The target was a hemerythrin-like domain-containing protein from Flavobacteriaceae, and the sequence used may represent just one domain of it. The binding site lay mostly on helices, where arginines and histidines mixed with nonpolar side chains, and extended onto a loop near the N-terminus.

Target sequence: MKNEPIKRHTALQNLSREHHYILVFALRLQKGIAKKTELKPMQDYCNWFWETYLQTHFRLEEENLFVLLNPEHELIQRAKQEHLELISHFEKTFKTEANLTQLYQLLQKHIRFEERILFNYLQTHTSEDQLEAFQKSHRKQQFCGHWSHAFWK

The starting design was a 68-residue helical minibinder: QSEAEELWDELWDLYWEAFDYPDELFEYMFELFAELEDFEFDSEEEMEEALEEFIEKMEALLEEYDEQ

The two are predicted to dock like this:
Amino acid sequence: MKNEPIKRHTALQNLSREHHYILVFALRLQKGIAKKTELKPMQDYCNWFWETYLQTHFRLEEENLFVLLNPEHELIQRAKQEHLELISHFEKTFKTEANLTQLYQLLQKHIRFEERILFNYLQTHTSEDQLEAFQKSHRKQQFCGHWSHAFWK
Amino acid sequence: QSEAEELWDELWDLYWEAFDYPDELFEYMFELFAELEDFEFDSEEEMEEALEEFIEKMEALLEEYDEQ
């Protein structure tokens, strides 16, 4: 019988699984940059991922999850500030290699903050009724890990 | 629940556990987990074998670190 790992509350597991795919995206940019890959494929992948998945992920967090805590809570303020910073990077029309580097680093740091601090805090400082209501209102996204130009390989 | 679903649940539990480790170890374990996104499986049985192999690799990394 395996030792039980630290359990992510069931209501948070779908967003937490989305965090995995977001980290895969960040790693792919990291590998592409390390291999000195052409910029255009990474820009296209970045724009596609933002438009298709990540924008919606941030919106769901701010509209449905973060509202479970006081809006002035320091963790909520930090999460929202990090979202604003990331949005500004993703919405740049032309992304240089330096911009892509900063983007994946900020994204990795943000996801680690959400998993290690914010989500751990949320699951212990909200009621079960709040978490169940959130779970019922949360629409699962289907992240696709496939991108036709695998520049990170 | 199918065997593949049980293996994915186990992998997710390891993923969540890895956040408790230092960033360098997390990044390495995460790279192993991320390799699954690039695999193409010919069958459910091939997927299950790959999942078992990745789980073993991740568990071994955690064990080596904990033994330090």

All structures and changes in binding described here were predicted, and none was measured. Each mutant was made from the best design so far, called the parent, and compared with it. Mutations always refer to the binder.

At the outset, the binder's first helix lay against target R17, H20 and the N-terminal loop. Its second helix covered target H20, L23, V24 and L27, with acidic side chains reaching target R28, R112 and R116.

D20→Y left predicted binding about the same. In the first helix, binder D20 had rested against target I6. The tyrosine kept that contact, reached target E4 and hydrogen-bonded to target N120. These additions brought no net benefit, so the parent stayed.

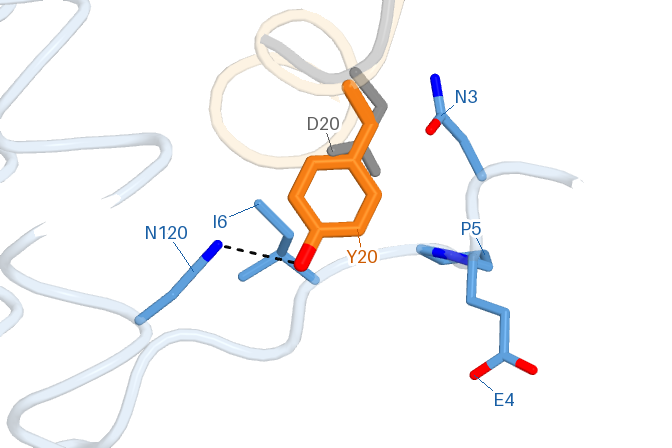
D20→Y beside target E4, I6 and N120, with the old side chain in gray, the new one in orange and target residues in blue. Only one of the repeated predictions is pictured each time, with dashes for its possible hydrogen bonds; the discussion ignores those that don't recur across predictions.

D23→L + E59→P was strongly disfavored by the calculation, and the mutant could not be placed reliably on the target. Binder D23, early in the second helix, had formed a salt bridge with target R116, which leucine cannot do. Binder E59 had no lasting target contact, but a proline there could disrupt the third helix. Either mutation might have been responsible.

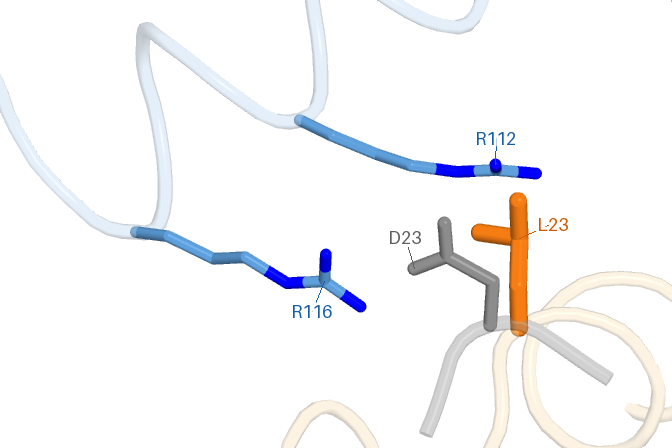
D23→L near target R112 and R116, with the mutant laid onto the parent's pose.

W12→Y underperformed in silico and left the binding pose uncertain. The tryptophan, in the binder's first helix, had lain against target R17 and H20. Its broad indole ring suits the flat faces of arginine and histidine, and a single ring may have covered too little of them.

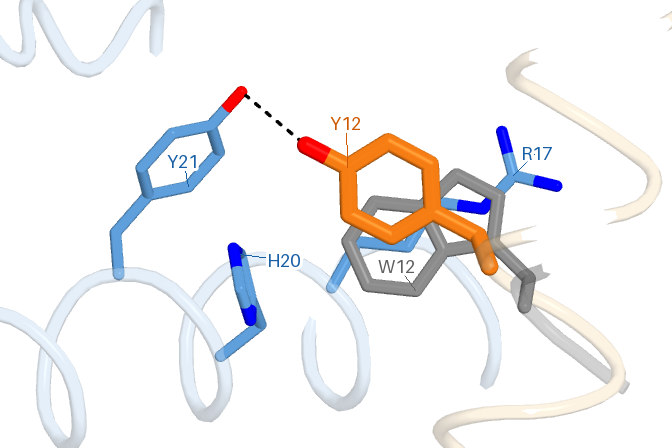
W12→Y with target R17, H20 and Y21.

For E27→R, the predicted effect was neutral. Reversing this charge in the second helix removed a salt bridge to target R112, and the arginine found no steady partner. Binder Y21 and F26 picked up contacts with R112, and binder D66 paired with target K2, which may have compensated. The mutation was not kept.

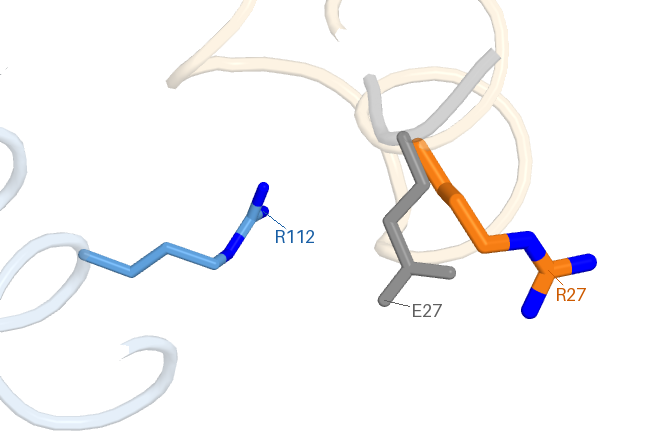
E27→R beside target R112.

Y15→M + A34→R was expected to reduce affinity, and no dependable pose emerged. Binder Y15, in the first helix, had pressed against target H20, while binder A34, in the second, only grazed target V24 and L27. Losing the ring could have hurt, as could putting a long, charged side chain beside nonpolar residues. The pair did not separate these explanations.

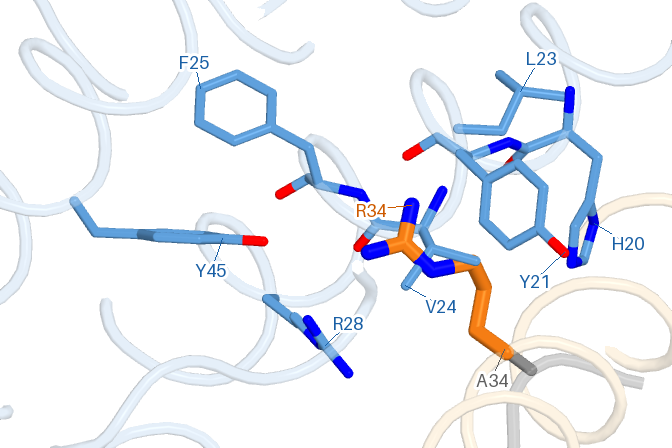
A34→R near target H20, V24 and R28, with the mutant laid onto the parent's pose.

E27→K performed much like the parent in silico and was set aside. Like arginine, lysine gave up the salt bridge to target R112 and made no stable contact of its own, while binder D38 gained one with target W152. With both charge reversals tolerated, this salt bridge appeared dispensable.

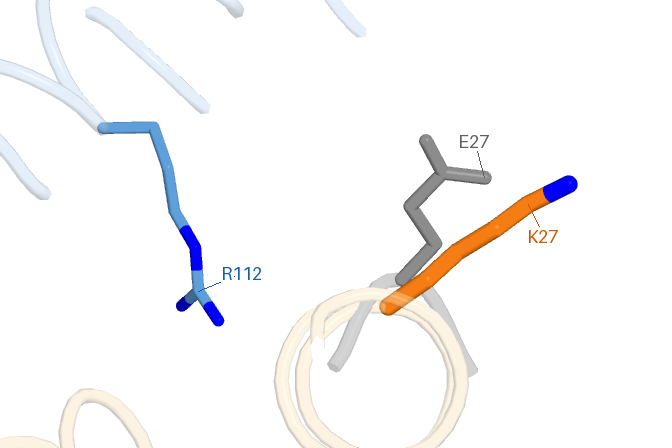
E27→K beside target R112.

W16→F + E17→K was strongly favored by the calculation and became the new parent. Both positions lay in the first helix and kept their partners: phenylalanine sat against target R8, Q13, S16 and R17, and lysine against target P5. Elsewhere, binder D20 gained a hydrogen bond to target N120, and binder D38 lost its salt bridge to target R28.

Such similar contacts did not readily explain so large a gain. The smaller ring may have settled in more easily, or lysine may have relieved repulsion within a very acidic binder. Neither mutation was tested alone, so the credit belonged to the pair.

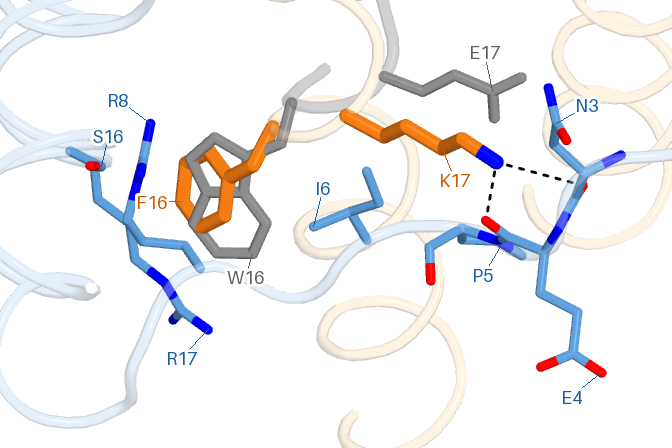
W16→F + E17→K with target P5, R8, S16 and R17.

A34→S made no appreciable difference to predicted binding and was not adopted. The binder's alanine had just brushed target V24, and the serine just brushed target H20. Either small side chain seemed to fit here without contributing much.

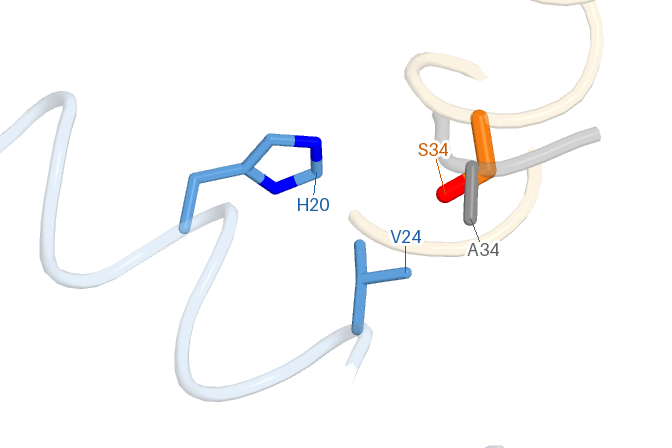
A34→S near target H20 and V24.

The predicted effect of D23→W was strongly negative. In this parent, binder D23 formed salt bridges with both target R112 and R116. Tryptophan lay against the same arginines but could not balance their charge. Binder F16 also lost touch with target R8, and binder F19 with target L23. New contacts from binder D20 and D38 did not make up the difference. This single mutation suggested that a small acid suited the position far better than a bulky ring.

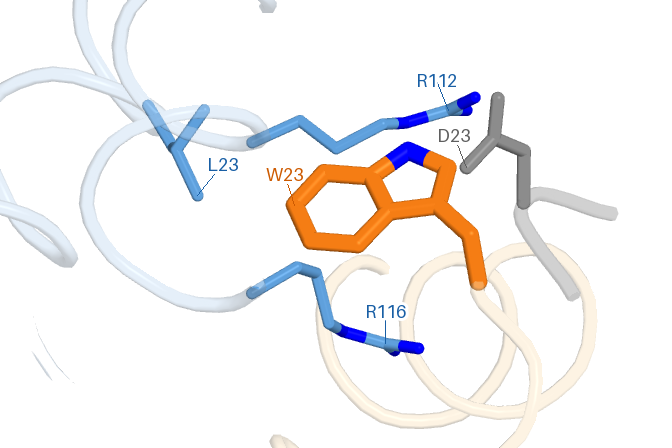
D23→W with target L23, R112 and R116.

Y21→D + E63→Q underperformed badly in silico, with no trustworthy pose. Binder Y21, in the loop between the first two helices, had made only glancing contact with target R116, and binder E63, in the third helix, had no steady partner on the target. Direct contacts therefore explained little. The tyrosine may have helped shape the loop, but its role was not isolated.

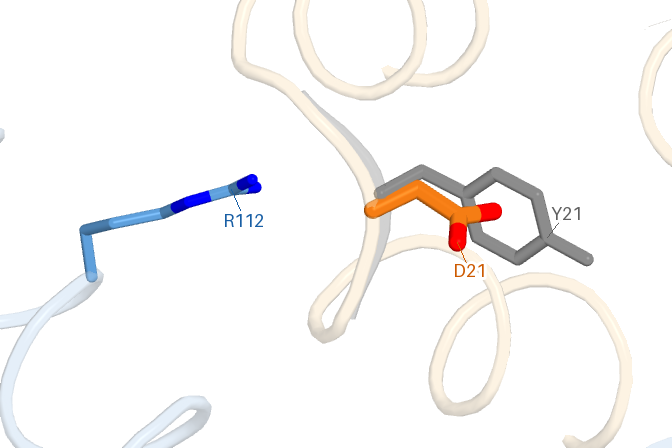
Y21→D near target R112, with the mutant laid onto the parent's pose.

W12→F was disfavored by the calculation. Phenylalanine still met target R17 and H20 but no longer reached target Y21, as the tryptophan had in this parent. Binder E37 also lost its hydrogen bond to that tyrosine, although binder D23 and D38 gained contacts. Together with the earlier tyrosine mutant, this suggested that the position needed the reach of the full indole.

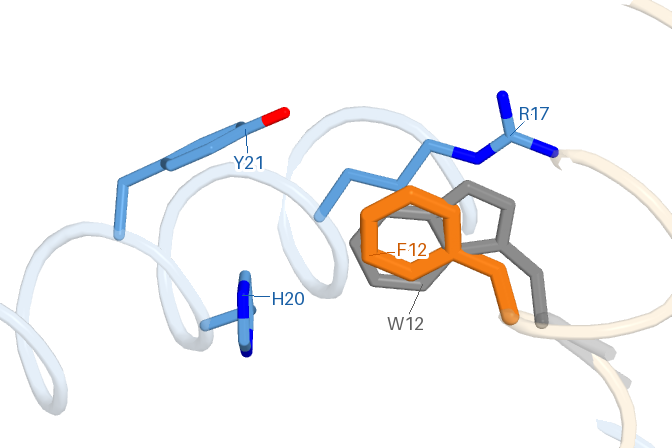
W12→F with target R17, H20 and Y21.

W12→E + D23→S was expected to reduce affinity sharply, and the binder adopted a different pose. Binder residue 12 left target R17, H20 and Y21 to form a salt bridge with target R28. Binder residue 23 left target R112 and R116 and came to lie against target Q13. Both positions had already proved sensitive, and changing them together probably removed the anchors that set the binder's orientation.

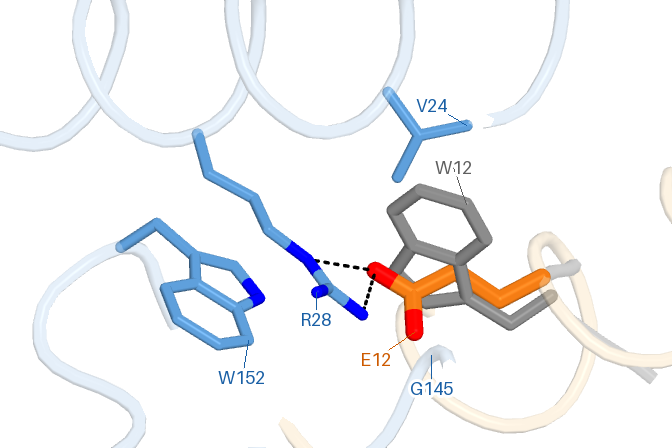
W12→E with target V24, R28 and W152, showing the parent binder laid onto the new pose.

For K17→R + F30→A, the predicted effect was large and negative. Binder F30, in the second helix, had covered target H20, L23, V24 and L27, whereas alanine scarcely reached H20. Arginine at binder position 17 preserved the charge but loosened the contact with target P5. Binder D38 regained its bridge to target R28. Uncovering the largely nonpolar patch seemed the likelier cause, though the arginine may have contributed.

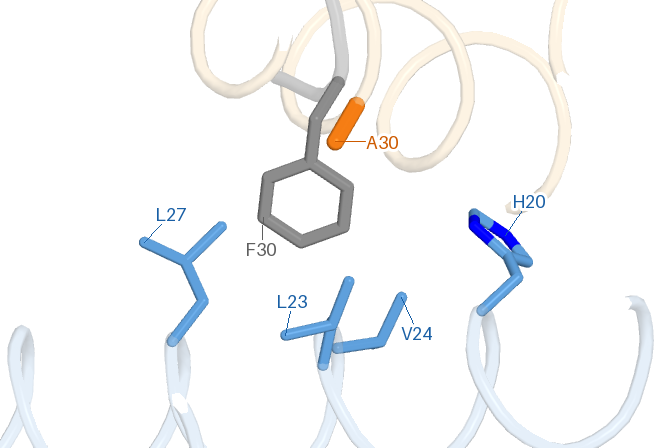
F30→A over target H20, L23, V24 and L27.

D13→F underperformed the parent in silico. The aspartate, in the first helix, had formed a salt bridge with target K7, and the phenylalanine found no lasting partner. Binder F16 also lost its contacts with target R8 and Q13. A polar side chain apparently suited this polar edge of the site better.

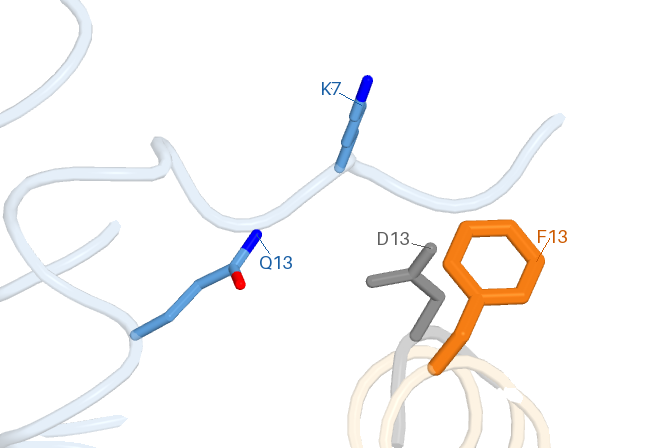
D13→F near target K7 and Q13.

F30→I was expected to reduce affinity. Isoleucine held on to target L23 and V24 but lost H20 and L27. Binder D20 also lost its hydrogen bond to target N120, and new contacts from binder E31 and D23 did not offset the losses. Being hydrophobic was apparently not enough here, since the shorter, branched side chain could not span the patch as the ring had.

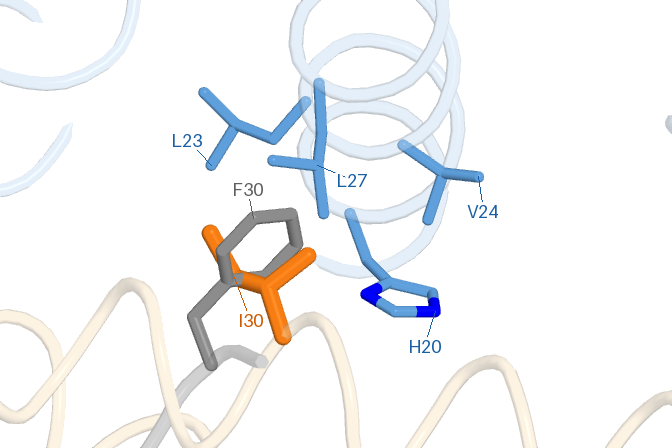
F30→I over target H20, L23, V24 and L27.

F19→Y was favored by the calculation and was carried forward. Near the end of the binder's first helix, tyrosine kept the phenylalanine's contacts with target L23 and E115. A backbone hydrogen bond to target R116, seen in the starting design, returned, and binder D13 gained a hydrogen bond to target Q13. The hydroxyl may have suited the charged surroundings while the ring preserved the packing.

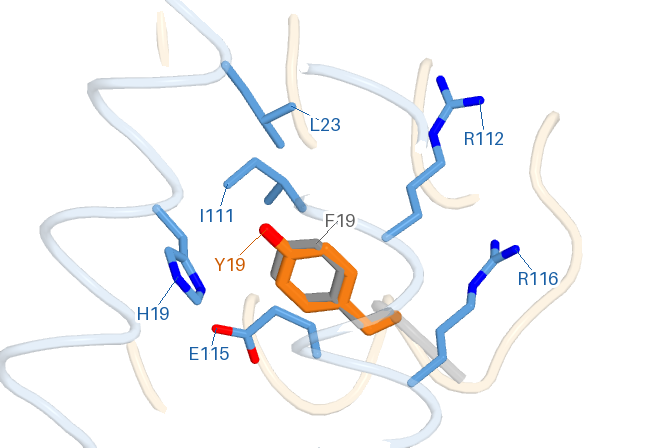
F19→Y among target H19, L23, E115 and R116.

E37→T outperformed its parent in silico and replaced it. Late in the binder's second helix, the glutamate had hydrogen-bonded to target H20 and Y21. Threonine kept only the bond to H20 but nestled against both rings, and binder D38 recovered its salt bridge to target R28. A compact side chain offering both a hydroxyl and a methyl group may have fitted better than a long, flexible acid. The D38 bridge alone was an unconvincing explanation, having also appeared in disfavored mutants.

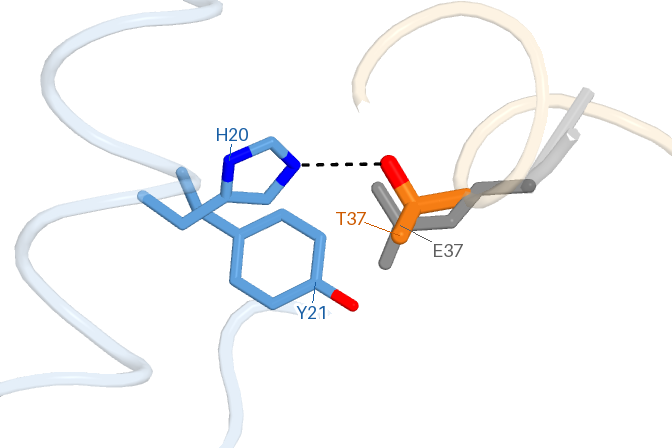
E37→T beside target H20 and Y21.

F33→M had essentially no predicted effect, and the parent was retained. In the second helix, methionine leaned on target H20 as the phenylalanine had, although binder Y19 lost contact with target L23. A flexible nonpolar side chain seemed able to stand in for the ring here.

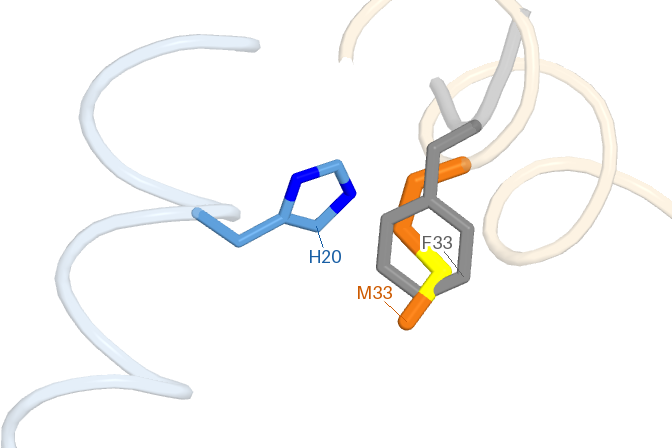
F33→M beside target H20.

The best design overall carried W16→F + E17→K + F19→Y + E37→T. It far outperformed the starting design in silico, and its interface was predicted with confidence.

Final sequence: QSEAEELWDELWDLYFKAYDYPDELFEYMFELFAELTDFEFDSEEEMEEALEEFIEKMEALLEEYDEQ

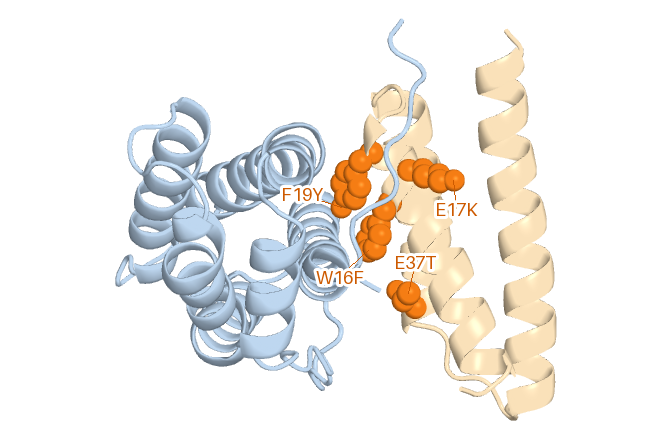
The final complex, with the target in pale blue, the binder in pale orange and side chains that differ from the start as orange spheres.

The predictions favored a binder that surrounded target H20 and covered the nonpolar patch beside it. The clearest anchors were a tryptophan at binder position 12, across target R17, H20 and Y21, and a phenylalanine at 30, across target H20, L23, V24 and L27. Threonine at binder position 37 added a hydrogen bond and close packing. Around these, the calculation preferred binder F16 and K17 as a pair toward the target's N-terminal end, and binder Y19 against target L23 and E115.

On the polar rim, the predictions favored aspartate at binder position 23, facing target R112 and R116, and at 13, near target K7 and Q13. There was more freedom at binder positions 20, 27 and 33, and position 34 accepted either alanine or serine. Binder Y15 and Y21 were changed only in disfavored pairs, so keeping them was the cautious choice. The changes to avoid, by these calculations, were shrinking the aromatic anchors at 12 and 30 and trading the acids at 13 and 23 for bulky hydrophobic side chains.